Biochemist: The target is a Clp R domain-containing protein from Kitasatospora: MTEHTLAPTDGPDALDDLLDAARAGTVERGHNEVATGHLLLALHGQVPGVAPGALAEAVGRSLAAHTWSRFPVPAGEFPPLSRYAGEVHQRLADGGPGPLAARLPPAVLECEPSGPGRLALHALGLTTRRAHRELVSAAAGRVSAPAGRRAGARRGRSRPAW

The starting binder is an antibody Fv: VH: QVQLQESGPGLVKPSQTLSLTCTVSAYSITGIIYWNWIRQHPGKGLEWIGYISNSGSTNYNPSLKSRVTISRDTSKNQFSLKLSSVTAADTAVYYCARKKYLSGFGSWGQGTTLTVSS VL: DIQMTQSPSSLSASVGDRVTITCRASQNINSHLAWYQQKPGKVPKPLIYSANLRSSGVPSRFSGSGSGTDFTLTISSLQPEDVATYFCHQYYSDSYTFGAGTKLELK

Predicted structure:
């Protein structure tokens, strides 16, 4: 059972879907670069060990406190990744066991010494050690009870538009 | 993981219409998806044919556009290519592929060979 | 149409070599460029998108750089499994175009 029930790795589209969602959220908020907080928001309903509403709120506060460049994104361009969001993206591209949403918090905590993603995760008690513990559990196909609010945020996932 | 599978006749006579279908596995997504046809001639590079989006909009390679129609059947999770008035120059491996707006082609079908021969 | 000029058309290199492949667009495409790897008899595999972002599962020895018209794919230390043809692809315009490809072989 264990080898047959190991959590699958994400497919080739998962990382570009994450980035696409994060860039959309960045544009919607009027921000001029994709920060680690935008990555977390794009997967907030899937991050193990944290209630979706609590994560979205914590990330919202950390992004509001973040110092943004004064220069807007040029017309016809998309917001670039911040340095640490780029490093997180490349870490996730390396792959590994477990779903992308479980791999994202440890990547943020390992790549970003301070910033909006780290601050949000720490505000929710998701330390580097705990984030790795959640990843190991998710890779084995187990799901921890989320911290924070008991009622989870509704996730808008749907079938393909077909 | 999304999966794409091409199907079609394999052999078509000159002047006829090629008809190919791509069947897409169901999965959860967000945003706009572009469902593409791409071909590769023997021993050569890749040529984009066109797309249909999940909102129904289409766009075609200008060099092929007078002969190309791409359509979808949402009830069957399929999209199709029709290429009219084929010649030997249309002999190629035909791929269907998924694309998001700001990324490349992330998922590809296995490809299906079309031969145009008398 | 935006033409994509790829160079070299072919090259040979030894395991461990640093390999560089270039792609030039006939007009500015910002960072809307992807790279693909295609092994003989196989479908193309995505490597890089947005000029410099590795697709999932792509080894870190692959990197992309550039913006505007000049783009580079680099393999920092060539491995035997990297023998393939490499294509660039622009998606800045709604008329997508590919480079002609670079065939990479082992010495």
């Amino acid at each position: 059972m264990t080898e047959h029930t190991l959590a699958p790795t994400d497919g080739p589209d998962a990382l570009d879907d994450l980035l696409d969602a994060a860039r959309a959220g960045t544009v919607e908020r009027g921000h001029n670069e994709v920060a680690t907080g935008h990555l977390l928001l794009a997967l907030h309903g899937q991050v193990p060990g944290v209630a979706p509403g609590a994560l979205a709120e914590a990330v919202g506060r950390s992004l509001a406190a973040h110092t943004w460049s004064r220069f807007p994104v040029p017309a016809g361009e998309f917001p670039p990744l911040s340095r640490y969001a780029g490093e997180v993206h490349q870490r996730l591209a390396d792959g590994g066991p477990g779903p992308l949403a479980a791999r994202l918090p440890p990547a943020v905590l390992e790549c970003e010494p301070s910033g909006p993603g780290r601050l949000a995760l720490h505000a929710l008690g998701l330390t580097t050690r705990r984030a790795h513990r959640e990843l190991v559990s998710a890779a084995a196909g187990r799901v921890s009870a989320p911290a924070g609010r008991r009622a989870g945020a509704r996730r808008g996932r749907s079938r393909p538009a077909w | 993981q999304v999966q794409l599978q091409e199907s079609g006749p394999g052999l078509v006579k000159p002047s006829q219409t090629l008809s190919l279908t791509c069947t897409v596995s169901a999965y959860s997504i967000t945003g706009i998806i572009y469902w593409n046809w791409i071909r590769q001639h023997p021993g050569k590079g890749l040529e984009w044919i066109g797309y249909i989006s999940n909102s129904g909009s289409t766009n075609y390679n200008p060099s092929l556009k007078s002969r190309v129609t791409i359509s979808r059947d949402t009830s069957k999770n399929q999209f199709s290519l029709k290429l009219s008035s084929v010649t030997a120059a249309d002999t190629a491996v035909y791929y269907c592929a998924r694309k998001k707006y700001l990324s490349g082609f992330g998922s590809w079908g296995q490809g299906t060979t079309l031969t145009v021969s008398s | 149409d935006i033409q994509m000029t790829q160079s070299p058309s072919s090259l040979s290199a030894s395991v461990g070599d640093r390999v560089t492949i270039t792609c030039r667009a006939s007009q500015n495409i910002n960072s809307h460029l992807a790279w693909y790897q295609q092994k003989p008899g196989k479908v193309p595999k995505p490597l890089i998108y947005s000029a410099n972002l590795r697709s999932s599962g792509v080894p870190s020895r692959f990197s992309g750089s550039g913006s505007g018209t000049d783009f580079t794919l680099t393999i920092s230390s060539l491995q035997p499994e990297d023998v393939a043809t490499y294509f660039c692809h622009q998606y800045y315009s709604d008329s997508y175009t590919f480079g002609a490809g670079t065939k990479l072989e082992l010495k």

How does it sit?

Structural biologist: Every structure and outcome here is predicted, with no binding measurements involved. HC and LC mark the binder's heavy and light chains, each numbered sequentially.

The binder's CDR-H3 faces an acidic target helix: HC Arg98 pairs with Asp13 and Asp17, and HC Lys100 with Asp20. HC Leu102 rests against target Arg23 and Phe78, while CDR-L2 lies along target His89 to Asp94. This is our first template, the best design so far, on which each substitution is made.

Biochemist: Would LC leucine 53 to histidine be a gain or a loss for binding?

Structural biologist: A large predicted loss. The leucine, in CDR-L2, nestles against target Leu81 and His89, and the variant has no reliable placement. A polar ring may suit that greasy contact poorly.

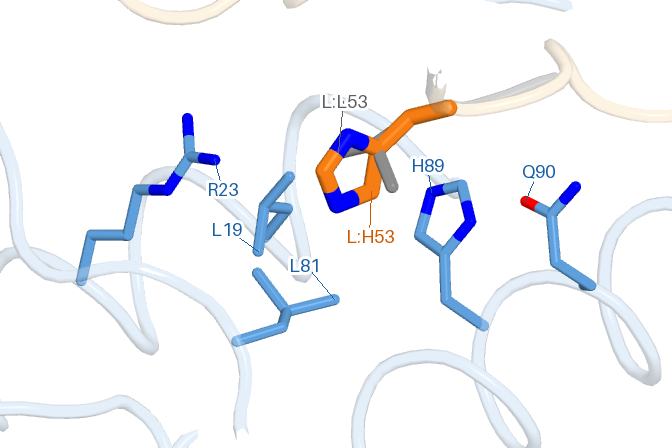
LC leucine 53 to histidine, overlaid on the template's pose, with the old side chain gray, the new one orange, and target residues including Leu81 and His89 blue. The close-ups each come from a single predicted structure, whose polar contacts are dashed; the text goes by what most predictions agree on, which may be fewer bonds.

Biochemist: Could LC leucine 53 to glutamine cost the binder some grip?

Structural biologist: Yes, the predicted grip loosens sharply, again without a trustworthy binding arrangement. Glutamine is flexible but polar, so perhaps it cannot replace leucine's hydrophobic packing against target Leu81.

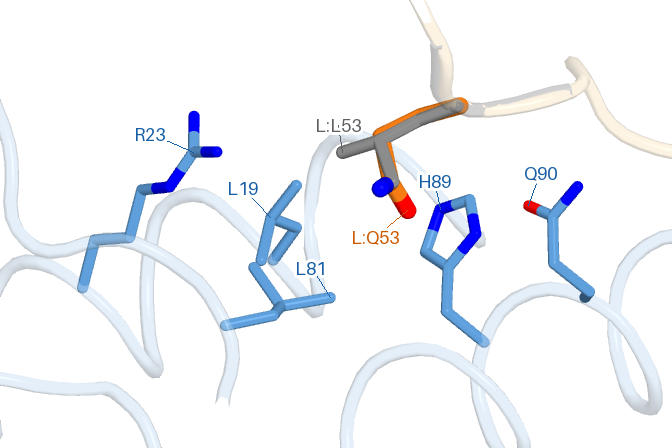
LC leucine 53 to glutamine, overlaid on the template's pose near target Leu81 and His89.

Biochemist: Does LC histidine 32 to asparagine gain or lose affinity compared with the template?

Structural biologist: It loses a great deal of predicted affinity. This CDR-L1 histidine leans on target Phe78. Losing the contact between rings might matter, but the variant's placement is too uncertain to establish that.

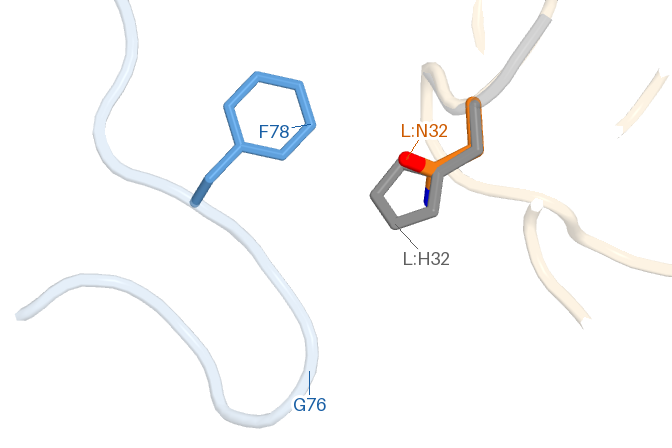
LC histidine 32 to asparagine, overlaid on the template's pose near target Gly76 and Phe78.

Biochemist: What would you expect from LC arginine 54 to serine?

Structural biologist: Expect much weaker binding. This CDR-L2 arginine hydrogen-bonds with target Gln90, touches Ala93 and forms a salt bridge with Asp94. The variant cannot be placed reliably, plausibly because short, neutral serine cannot supply that bridge.

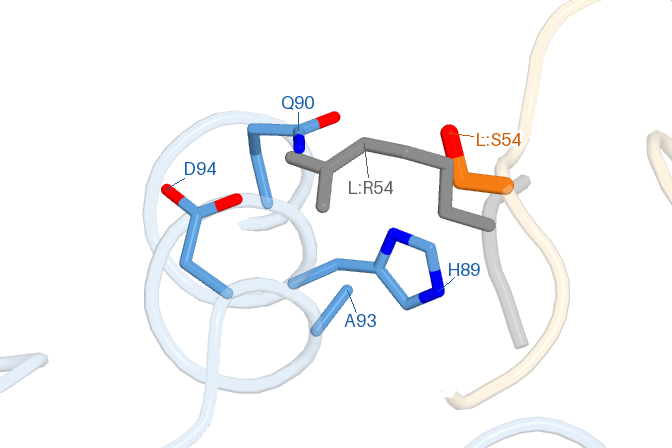
LC arginine 54 to serine, with target Gln90, Ala93 and Asp94.

Biochemist: Is HC isoleucine 29 to serine a gain or a loss?

Structural biologist: A predicted loss, with no dependable pose. The isoleucine, in CDR-H1, has no steady hold on the target, so contacts don't explain it. It may support the loop's shape.

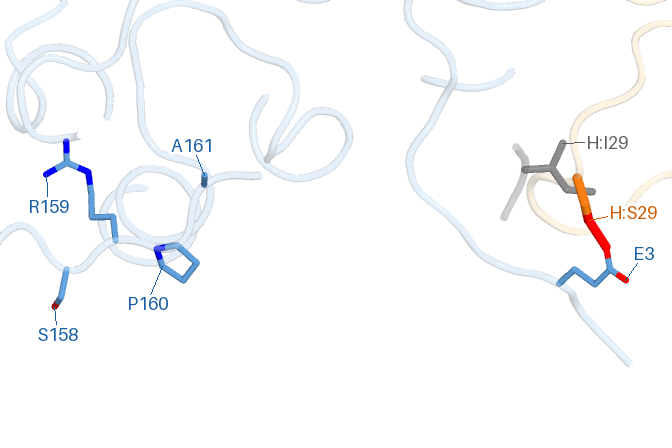
HC isoleucine 29 to serine, with target Glu3, Arg159 and Pro160.

Biochemist: Could LC serine 56 to tyrosine cost some grip?

Structural biologist: No, the modelled grip tightens greatly, and this becomes the template. The CDR-L2 serine only grazes target Gly11, Pro12, Leu15 and Ala93. Tyrosine packs against all of them, plus Asp10 and Gly95, and hydrogen-bonds to Asp10. Its ring seems to fill space that serine leaves empty.

Elsewhere, HC Val2 gains a backbone hydrogen bond to target Asp13 and HC Lys100 a salt bridge to Asp17, while HC Ser103 and LC Tyr49 stop packing against target Asp16.

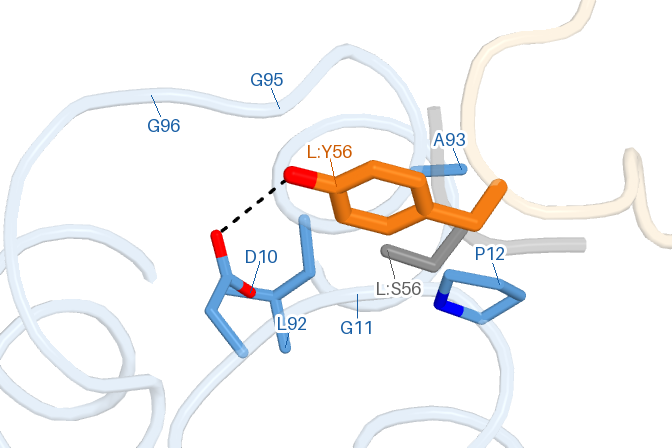
LC serine 56 to tyrosine, with target Asp10, Gly11, Pro12, Ala93 and Gly95.

Biochemist: Explain whether HC leucine 102 to phenylalanine gains or loses affinity.

Structural biologist: It gains predicted affinity and is carried forward. This CDR-H3 position keeps its contacts with target Arg23 and Phe78 and adds Asp20 and Ala24. The broad ring probably covers more of the helix while staying beside the target's own aromatic ring.

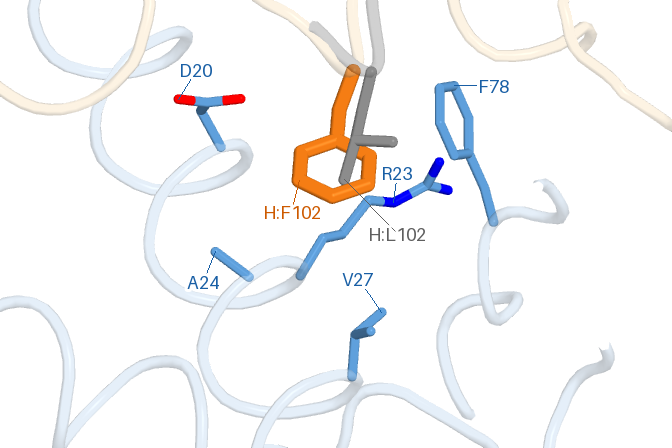
HC leucine 102 to phenylalanine, with target Asp20, Arg23, Ala24 and Phe78.

Biochemist: What would you expect from HC phenylalanine 102 to valine?

Structural biologist: Expect weaker binding, so phenylalanine stays. Valine still touches target Asp20 and Phe78 but loses Arg23 and Ala24. With leucine also behind phenylalanine, the site appears to reward size or aromatic shape beyond hydrophobicity alone.

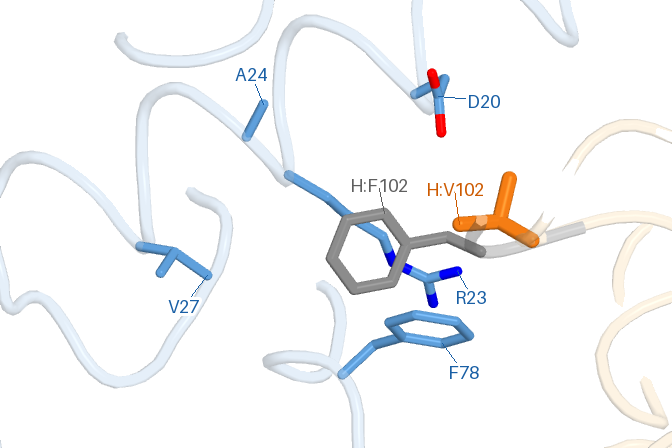
HC phenylalanine 102 to valine, with target Asp20, Arg23, Ala24 and Phe78.

Biochemist: Would LC leucine 53 to isoleucine be a gain or a loss?

Structural biologist: A large computed loss, leaving no convincing pose. Isoleucine is hydrophobic too, but branches closer to the backbone. Since histidine and glutamine also fare badly, the fit against target Leu81 and His89 probably depends on leucine's particular shape.

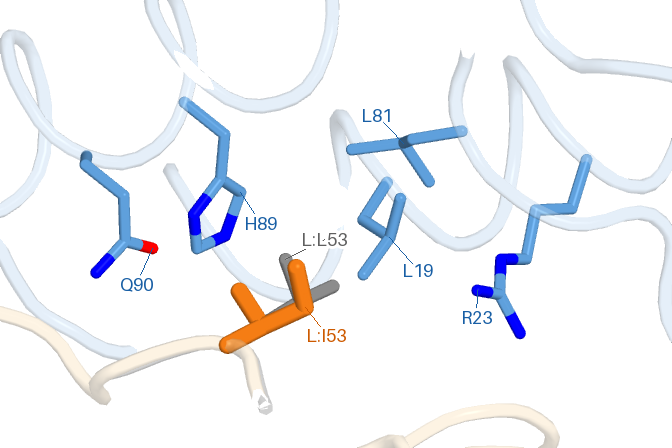
LC leucine 53 to isoleucine, overlaid on the template's pose near target Leu81 and His89.

Biochemist: Could LC histidine 32 to methionine loosen the grip?

Structural biologist: No, the predicted grip stays about the same, and the template keeps histidine. Methionine gives up target Phe78 and finds no steady partner. Meanwhile HC Ser28 gains a hydrogen bond to target Asp17, and HC Phe102 loses its packing against Asp20. The histidine's ring contact therefore looks dispensable, and its loss alone cannot explain the asparagine result.

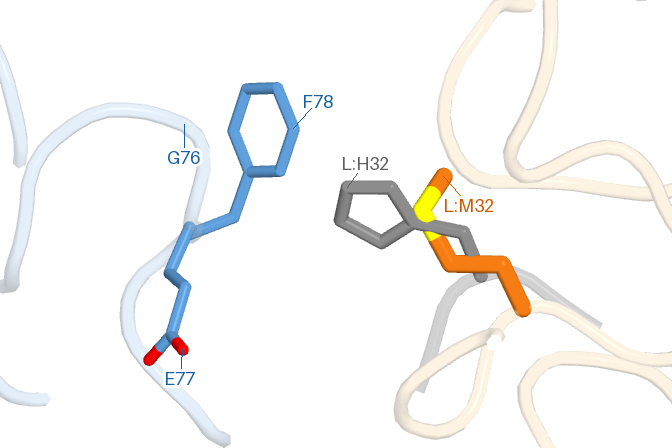
LC histidine 32 to methionine, with target Gly76, Glu77 and Phe78.

Biochemist: Does the variant with HC glycine 104 to arginine gain or lose affinity?

Structural biologist: It gains affinity in the prediction and becomes the template. The CDR-H3 glycine makes no lasting contact, whereas arginine forms a salt bridge with target Asp16. A long, positive side chain plausibly suits this acidic helix. HC Tyr101 also gains a backbone hydrogen bond to target Asp20, HC Phe102 reaches target Val27, and LC Tyr49 regains packing against target His89.

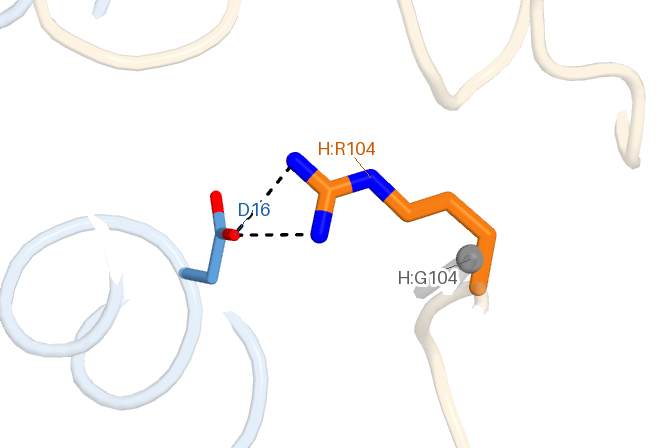
HC glycine 104 to arginine, with target Asp16.

Biochemist: What should we expect from HC lysine 100 to glutamate?

Structural biologist: Expect far weaker binding, so lysine stays. Glutamate still touches target Asp20, but the salt bridge gives way to a negative charge near Asp17 and Asp20, making repulsion the likely cause. HC Tyr101 loses its backbone bond to target Asp20, and HC Phe102 loses target Val27, though it gains a backbone hydrogen bond to Arg23.

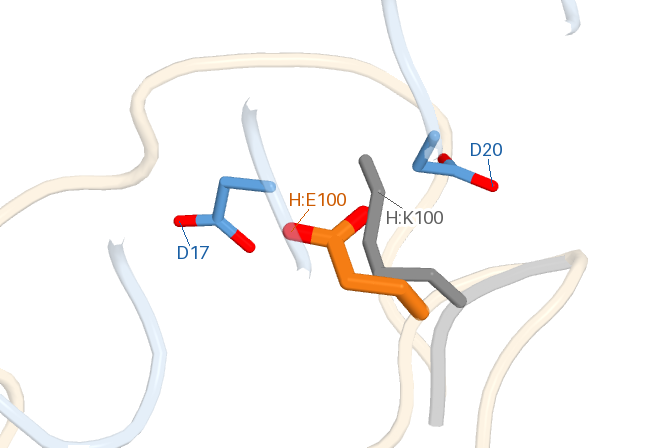
HC lysine 100 to glutamate, with target Asp17 and Asp20.

Biochemist: Would LC asparagine 30 to tyrosine be a gain or a loss?

Structural biologist: Neither, by prediction, so the template is unchanged. There, this CDR-L1 asparagine touches and hydrogen-bonds to target Glu77. Tyrosine keeps the packing but bonds to the backbone of target Ala75 instead, and LC Tyr92 picks up target Gly76. It looks like an even trade.

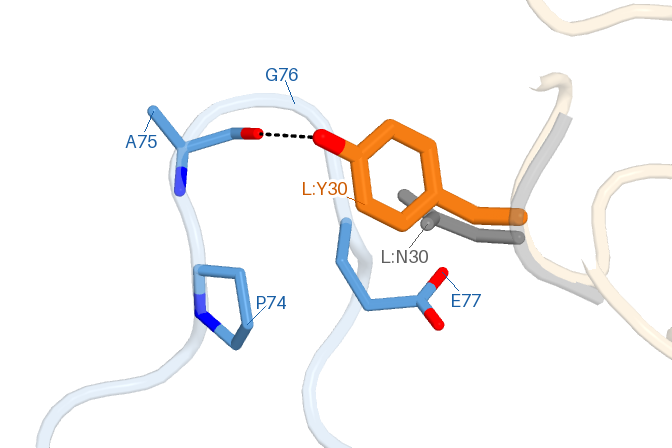
LC asparagine 30 to tyrosine, with target Ala75, Gly76 and Glu77.

Biochemist: Could HC threonine 30 to glycine cost some grip?

Structural biologist: No, the computed grip is roughly as before, and threonine is retained. In CDR-H1 it only brushes target Thr5 and His44, and glycine makes no steady contact, so there is apparently little to lose.

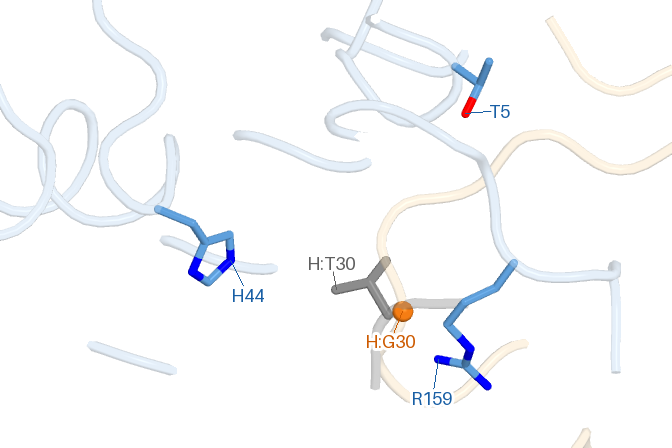
HC threonine 30 to glycine, with target Thr5, His44 and Arg159.

Biochemist: Which design comes out best overall?

Structural biologist: The one combining LC serine 56 to tyrosine, HC leucine 102 to phenylalanine and HC glycine 104 to arginine: VH: QVQLQESGPGLVKPSQTLSLTCTVSAYSITGIIYWNWIRQHPGKGLEWIGYISNSGSTNYNPSLKSRVTISRDTSKNQFSLKLSSVTAADTAVYYCARKKYFSRFGSWGQGTTLTVSS VL: DIQMTQSPSSLSASVGDRVTITCRASQNINSHLAWYQQKPGKVPKPLIYSANLRSYGVPSRFSGSGSGTDFTLTISSLQPEDVATYFCHQYYSDSYTFGAGTKLELK

It is predicted to bind far better than the starting design, with a confidently modelled interface.

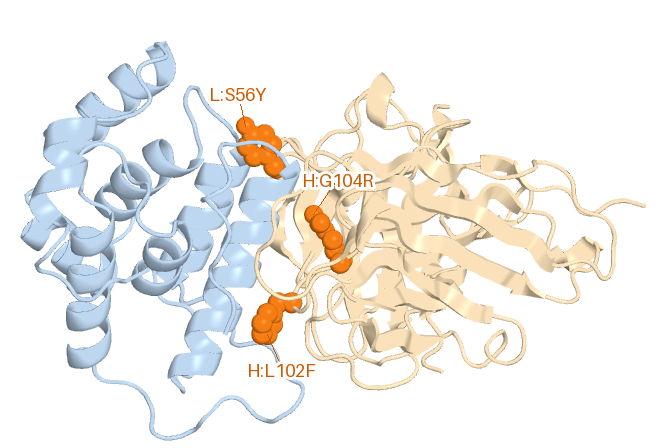
The whole final complex, with the target pale blue, the binder pale orange, and LC Tyr56, HC Phe102 and HC Arg104 side chains as orange spheres.

Biochemist: So what does this target want from a binder?

Structural biologist: The predictions favor positive side chains facing its acidic helix: HC Arg98 at target Asp17, HC Lys100 at Asp20 and HC Arg104 at Asp16. They also favor aromatic rings where there is surface to cover, with HC Phe102 against target Arg23, Ala24, Val27 and Phe78, and LC Tyr56 against target Pro12 and Leu15 while bonding to Asp10. In CDR-L2, they favor keeping LC Leu53 against target Leu81 and His89, and LC Arg54 paired with Asp94.

They argue against a negative charge at HC 100, smaller aliphatic side chains at HC 102, serine at LC 54 or HC 29, and even a conservative replacement of LC Leu53. LC 32 tolerates methionine but not asparagine, while tyrosine at LC 30 and glycine at HC 30 make little predicted difference.